The target was a DNA-binding protein of the MmcQ/YjbR family, or possibly one domain of it, with this sequence: MTGDEIRKIAFKIASQLPKSELDYPFGEDIPVFKVLGKVFMLSFDLQGQKVINLKVQPEHGEMLRDVYPSIRVGYHMNKRHWISVYEAEQIDANFIQDLVETSYELVSKTLTKAQKQILAIHQHT

Its site spread across strands, loops and a little helix, mixing aromatic and aliphatic surface with charged side chains. The binder was a nanobody, numbered here sequentially along its chain, and it started as: QVQLVESGGGMVQPGGSLRLSCAASGFTFIVLSESWVRRAPGKGPEWVSTIILIGLRIDYADSVKGRFTISRDNAKNTLYLQMNSLKPEDTALYYCAKFVLEDDRLKRYWGQGTQVTVSS

In silico complex, binder last:
């Protein structure tokens, strides 16, 4: 998949997640997706390529980087809890969906109990 | 607690140079955006320069292009502003600001400012 295709799929999936909000705190060229104020995806251009940053469990991120040359440490995301996804032939739509949903779930786990209840209500409406 | 501390200000003659630093303490956090903003006597804040995602994009105000260089040391998590060919109109209190990811939330922190005075 190209970087443009990855971004298109990632944005579609992210937009459909409960209480997902798109914001541009760094300008229109760096879209940021949040769930109840917490960031789970950002996107930017690096040297003409569309790149997305996603949250991961550290051990899972390490395995992904070992297996997929197009998956790297999050571009300038300290603490290595983030990966960057670059274009690659061996990455498909279902793989991108799984990465985006996993990032959203990891971030959602850190919400307060009240905020998690808001997500549960939204999912049923 | 998070603190941003600017340093490197002082008095300099026109045409001189200064290097400002902004050091962070209190937390280790993911830095998404860093800026220099200045406030001249009797004026509102003026944006000077921004570095995004540790160098992915660097922007300057027109008034400082070619004279000022924003940079950072990733190992020290320190922001710099190299100011060359200084003019009397560069006299101001210079603040650093950092937009960070803390507990997955975007937060902005400001320093106290460092004074730059350019006079004969």
């Amino acid at each position: 998949m190209t970087g443009d295709e990855i971004r298109k799929i990632a944005f579609k999936i992210a937009s459909q997640l409960p209480k997902s909000e798109l914001d541009y705190p760094f300008g229109e060229d760096i879209p940021v997706f949040k769930v109840l104020g917490k960031v789970f995806m950002l996107s930017f251009d690096l040297q003409g390529q569309k790149v997305i940053n996603l949250k991961v469990q550290p051990e899972h991120g390490e395995m992904l980087r070992d297996v997929y040359p197009s998956i790297r440490v999050g571009y300038h995301m300290n603490k290595r809890h983030w990966i960057s996804v670059y274009e690659a032939e061996q990455i498909d739509a279902n793989f991108i969906q799984d990465l985006v949903e996993t990032s959203y779930e990891l971030v959602s786990k850190t919400l307060t109990k009240a905020q998690k209840q808001i997500l549960a209500i939204h999912q049923h409406t | 607690q998070v603190q941003l501390v600017e340093s490197g200000g002082g008095m300099v003659q026109p045409g001189g140079s200064l290097r400002l630093s902004c050091a962070a303490s209190g937390f280790t956090f993911i830095v998404l955006s860093e800026s220099w903003v200045r406030r001249a006597p009797g004026k509102g804040p003026e944006w000077v320069s921004t570095i995004i995602l540790i160098g992915l994009r660097i922007d300057y105000a027109d008034s400082v292009k070619g004279r000022f260089t924003i940079s950072r040391d990733n190992a020290k998590n320190t922001l710099y502003l190299q100011m060359n060919s200084l003019k009397p109109e560069d006299t101001a209190l210079y603040y650093c600001a950092k937009f960070v990811l803390e507990d997955d939330r975007l937060k902005r922190y400001w320093g106290q400012g460092t004074q730059v005075t350019v006079s004969s």

At the outset, the binder's CDR1 loop lay against target Phe26 and Met77, CDR2 covered target Phe44, Leu46 and Tyr75, and CDR3 ran alongside target Lys38 and Val39. Every structure and every effect on binding here was computed, not measured.

The first mutant, Leu56Ile, was predicted to bind better than the starting design. In CDR2, leucine had touched target Phe44, Leu46 and Tyr75. Isoleucine kept the latter two, while binder Ile54 took over from binder Leu53 against target Phe44. Branching closer to the backbone may have helped the loop settle, and this mutant became the current lead.

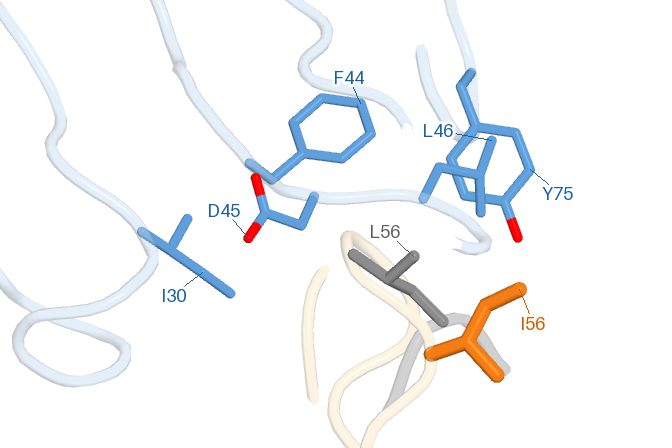
Leu56Ile, with the old side chain in gray, the new in orange, and target residues including Phe44, Leu46 and Tyr75 in blue. Here and below, any dashes link polar atoms that lie close in one sampled model; the text follows the consensus of the predictions, so the two can differ.

With Ser33Asp in place, the binder was expected to hold the target about as before. Serine and aspartate both rested against target Phe26, so this CDR1 position apparently tolerated a charge without profiting from it. Serine stayed.

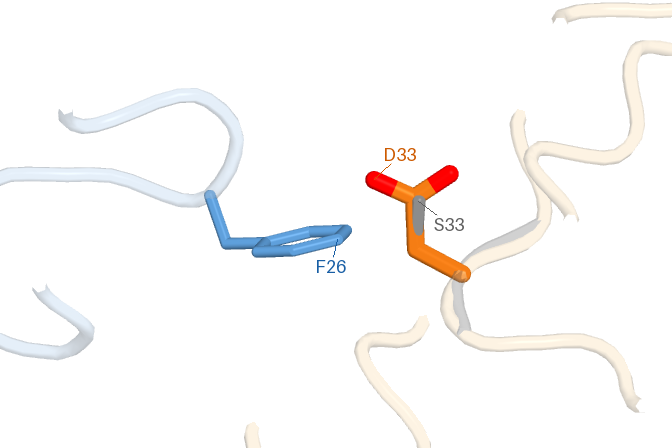
Ser33Asp beside target Phe26.

Under Ile30Met/Ile52Val/Arg105Glu/Leu106Val, predicted binding was worse than for the current lead. Methionine reached target Trp82, but binder Val52 lost target Phe26, Glu105 lacked arginine's hydrogen bond to the target Leu36 backbone, and Val106 only grazed the surface where leucine had met target Pro25 and Val39. Shortening two hydrophobic side chains may have hurt, though no single change could be blamed.

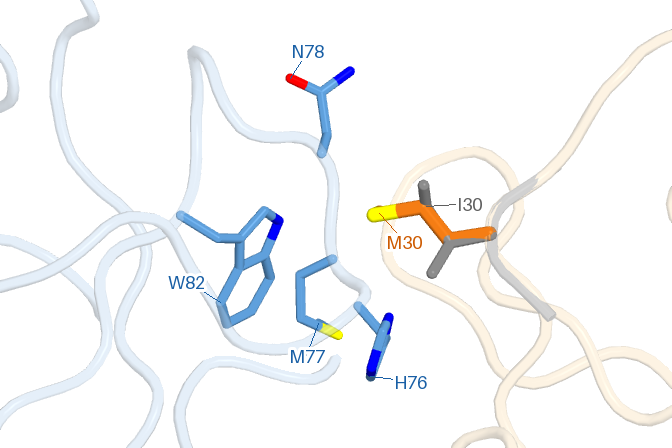
Ile30Met near target His76, Met77, Asn78 and Trp82.

Carrying Arg105Leu, the modelled complex appeared about as stable as the current lead. Leucine stayed against target Gly37 and Lys38, giving up the hydrogen bond to target Leu36 but also removing a positive charge beside that lysine. Those effects may have cancelled, or both been small. Arginine was retained.

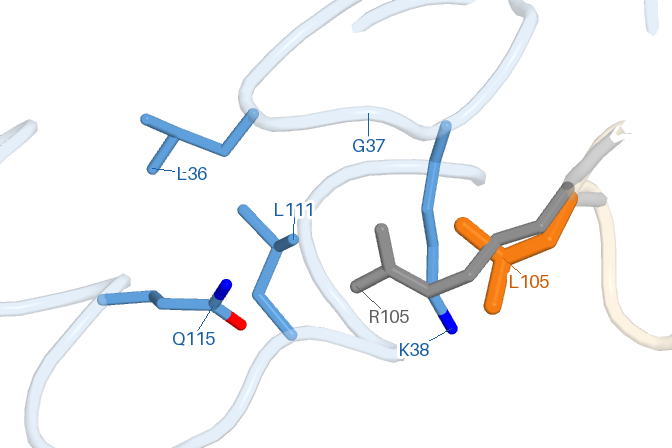
Arg105Leu with target Leu36, Gly37 and Lys38.

Grafting Leu32Asn onto the current lead loosened its predicted grip. Asparagine still touched target Phe26 and even added a hydrogen bond to the backbone of target His76. Burying an amide means stripping away its water, and beside an aromatic ring the new bond may not have repaid that cost.

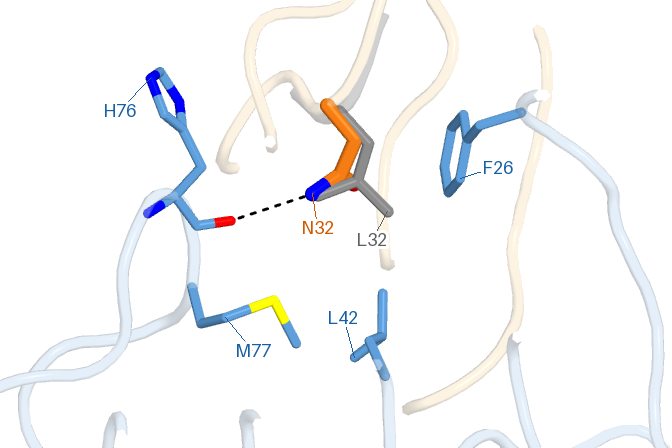
Leu32Asn among target Phe26, Leu42, His76 and Met77.

As a binder, Ser33His/Leu53Tyr was computed to be inferior to the current lead. The new rings met the same partners as before, target Phe26 and His76 respectively, while binder Ile52 lost its contact with that phenylalanine. Added bulk perhaps disturbed the fit, but the two changes were not separated.

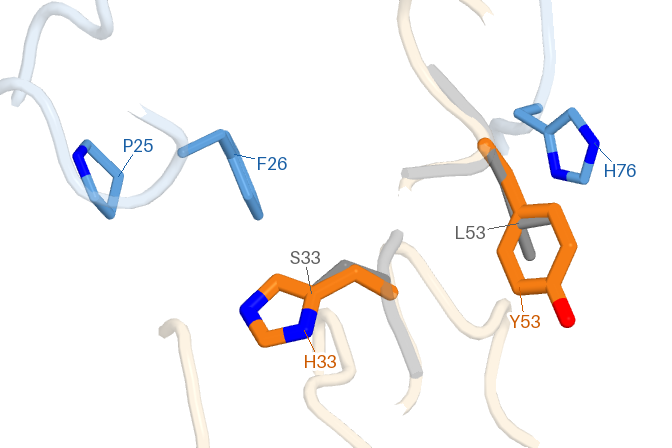
Ser33His/Leu53Tyr with target Pro25, Phe26 and His76.

Once Ile30Pro/Ile56Asp was introduced, the binder was predicted to bind more tightly. Proline preserved the contacts with target Met77 and Asn78. Aspartate remained against target Leu46 and Tyr75 and added a hydrogen bond to the tyrosine, whose hydroxyl makes a natural partner for a carboxylate. That bond, a stiffer CDR1, or both could have helped, and the pair entered the current lead.

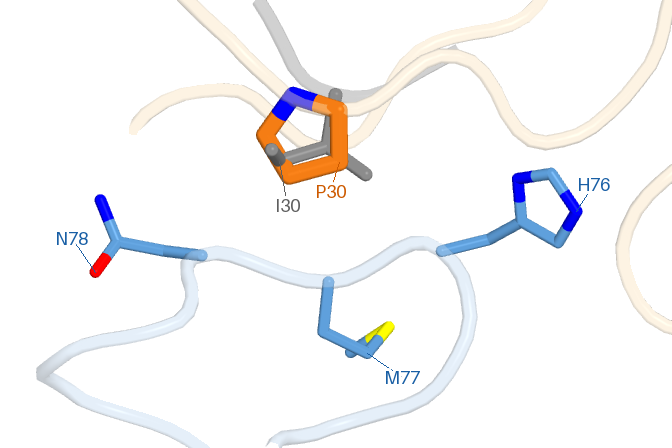
Ile30Pro beside target His76, Met77 and Asn78.

Under Gly55Ala/Phe99Ile/Glu102Ile/Lys107Leu, computed binding was better. Glycine had scarcely reached the target, whereas alanine set its methyl group against target Phe44, and neighboring binder Asp56 gained a hydrogen bond to target Gln47. Binder Ile99 kept target Phe26 but let go of Pro25, and binder positions 102 and 107 made no lasting contact before or after. The CDR2 contacts offered a plausible explanation, but the credit belonged to the group, and all four changes were carried forward.

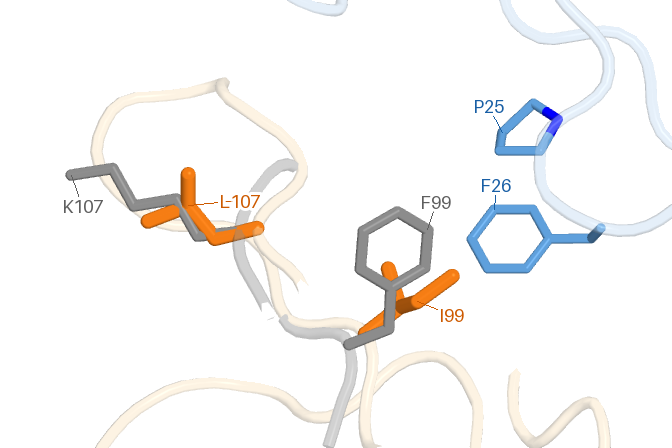
Phe99Ile and Lys107Leu, shown with target Pro25 and Phe26.

With Arg108Thr, the predicted complex looked about as stable as the current lead. Arginine had only brushed target Pro25 and threonine made no consistent contact, so there was probably little at stake. The change was not kept.

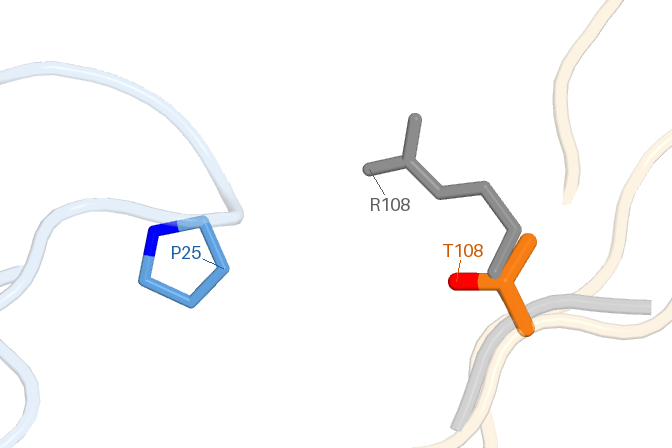
Arg108Thr with target Pro25.

Putting Pro30Ser/Leu32Trp/Arg57Lys/Asp104Thr into the current lead greatly weakened its modelled hold. Serine and tryptophan each hydrogen-bonded to the target His76 backbone, and lysine preserved arginine's salt bridge to target Asp29. However, threonine lost aspartate's salt bridge to target Lys55, and binder Ala55 came away from target Phe44. The missing charge and crowding by tryptophan were both reasonable suspects.

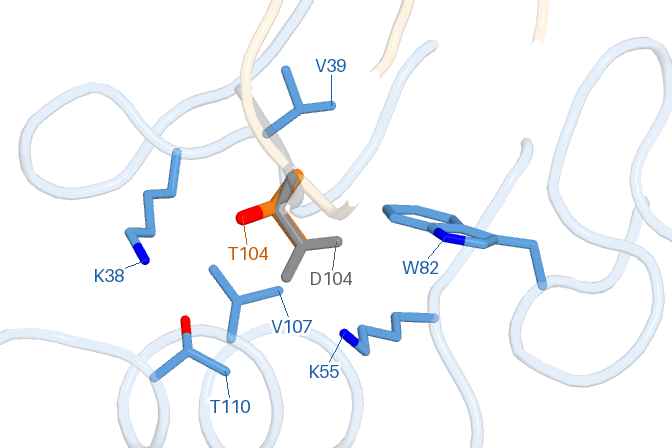
Asp104Thr among target Lys38, Val39, Lys55 and Val107.

In terms of predicted binding, Thr28Asp/Pro30Thr/Ala55Gly/Asp56Leu made the binder far inferior to the current lead. Binder position 28 stayed off the interface, and threonine touched target Met77 as proline had. Glycine lost target Phe44, and although leucine reached that ring, it could not supply aspartate's hydrogen bonds to target Gln47 and Tyr75. Those losses, perhaps with more flexible loops, may have combined.

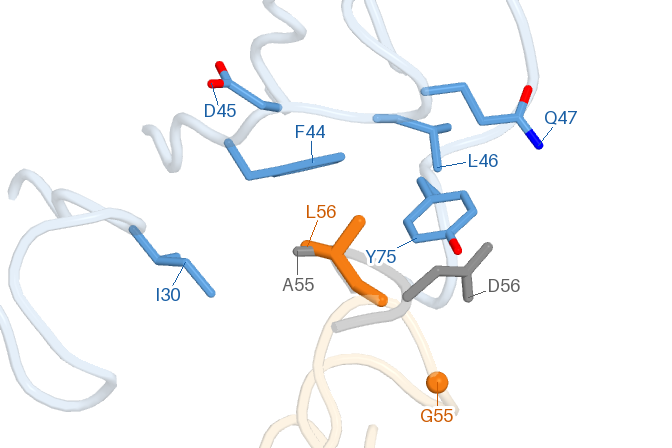
Ala55Gly and Asp56Leu near target Phe44, Leu46, Gln47 and Tyr75.

After Ile99Leu, the binder was expected to bind much as before. Either isomer leaned on target Phe26, suggesting that the exact hydrophobic shape mattered little here, even though binder Leu106 lost its contact with the same ring. Isoleucine stayed.

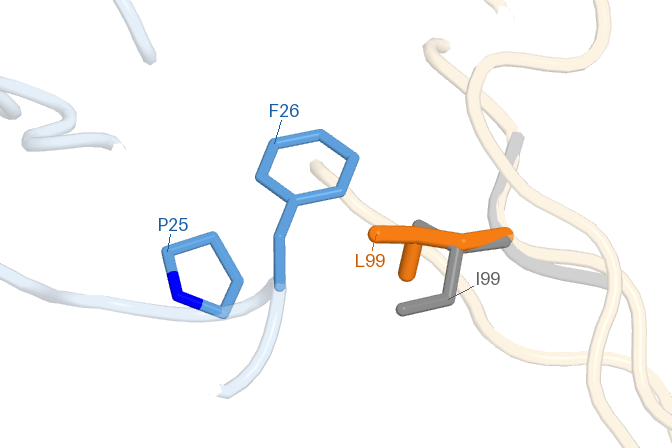
Ile99Leu beside target Pro25 and Phe26.

Under Arg57Asn/Asp104Thr, modelled binding was worse. Asparagine gave up the salt bridge to target Asp29, and threonine the one to target Lys55, although its backbone still bonded to target Val39. Binder Asp103 picked up that lysine, apparently without making good the loss. The result suggested that the original charge pairs mattered, without saying which mattered more.

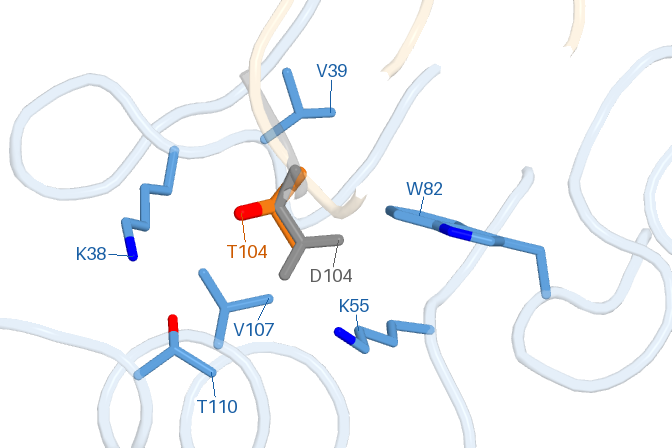
Asp104Thr with target Lys38, Val39, Lys55 and Trp82.

Carrying Ala55Gly/Asp104Glu, the computed complex appeared less stable than the current lead. Glutamate reproduced aspartate's contacts, including the salt bridge to target Lys55. Glycine, though, only skimmed target Phe44, and binder Asp56 lost its bond to target Gln47. That pointed toward the missing methyl group, but a cost from the longer acid could not be excluded.

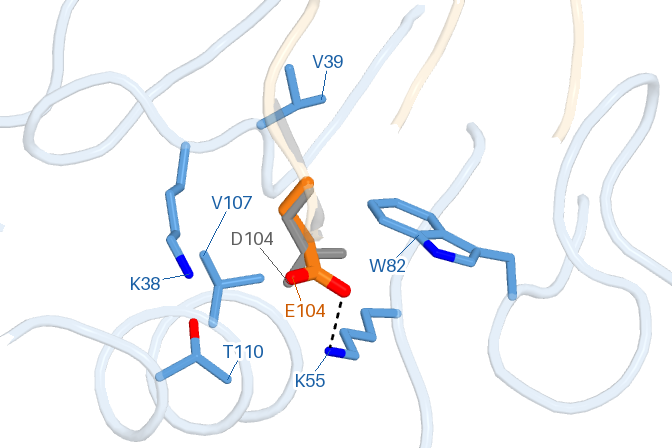
Asp104Glu among target Lys38, Val39, Lys55 and Val107.

Grafting Ile52Trp onto the current lead loosened its predicted grip sharply. Isoleucine had nestled against the target's Phe26 and Ile30, and tryptophan kept only the former. Binder Ile54 also lost target Phe26, and binder Ala55 lost target Phe44. The large indole probably pushed CDR2 out of its close fit.

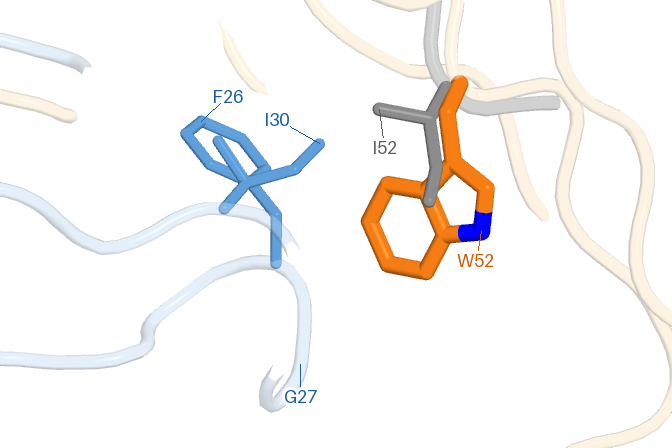
Ile52Trp beside target Phe26, Gly27 and Ile30.

In terms of predicted binding, Ile99Met/Arg108Gln left the binder about on par with the current lead. Methionine kept isoleucine's contact with target Phe26 and also reached target Pro25, while glutamine lost arginine's light touch on that proline. Binder Asp103 gained a salt bridge to target Lys38, yet the added contacts brought no clear benefit. As with the earlier single changes at these positions, one hydrophobic side chain seemed about as good as another at 99, and little appeared to depend on 108. Neither change was kept.

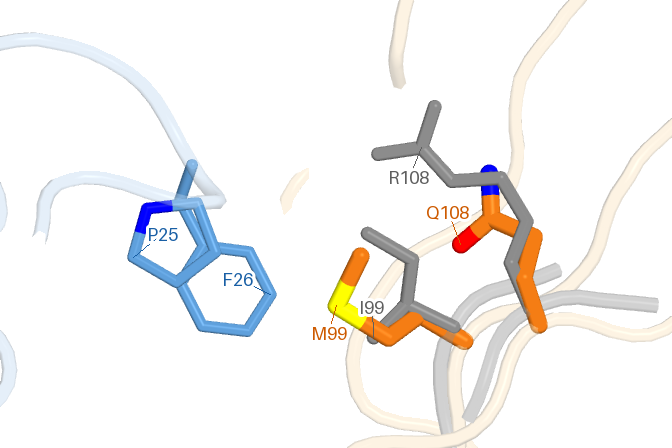
Ile99Met/Arg108Gln with target Pro25 and Phe26.

The best design overall therefore carried Ile30Pro/Gly55Ala/Leu56Asp/Phe99Ile/Glu102Ile/Lys107Leu. It was predicted to bind far better than the start, with a confidently modelled interface, and its sequence was: QVQLVESGGGMVQPGGSLRLSCAASGFTFPVLSESWVRRAPGKGPEWVSTIILIADRIDYADSVKGRFTISRDNAKNTLYLQMNSLKPEDTALYYCAKIVLIDDRLLRYWGQGTQVTVSS

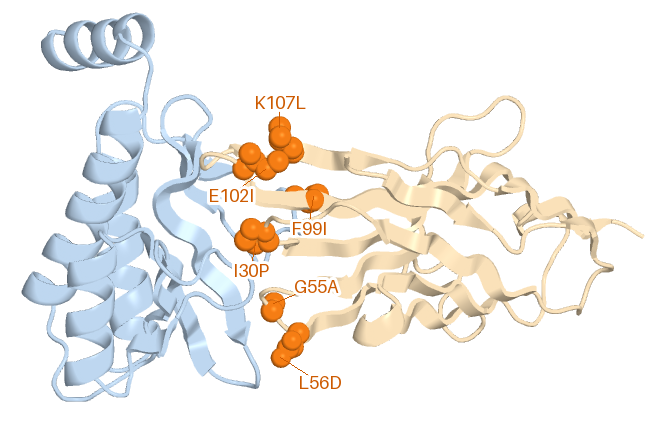
The final complex, with the target in pale blue, the binder in pale orange, and side chains that differ from the start as orange spheres.

So what did this target want from a binder? The predictions favored moderately sized hydrophobic side chains around target Phe26, supplied by binder Leu32, Ile52, Ile54, Ile99 and Leu106, with a small residue at binder position 33. They favored binder Pro30 against target Met77, Ala55 against target Phe44, and Asp56 bonding to target Gln47 and Tyr75, although each arrived with other changes. Binder Leu101 covered target Val39 and Trp82, and the preferred designs kept two charge pairs, binder Arg57 with target Asp29 and binder Asp104 with target Lys55.

On the binder, position 99 accepted isoleucine, leucine or methionine, and positions 105 and 108 allowed some freedom. The clearest things to avoid, by these predictions, were tryptophan at 52 and asparagine at 32. Less directly, the combined mutants argued against glycine at 55, added rings at 33 and 53, and loss of the aspartate at 104.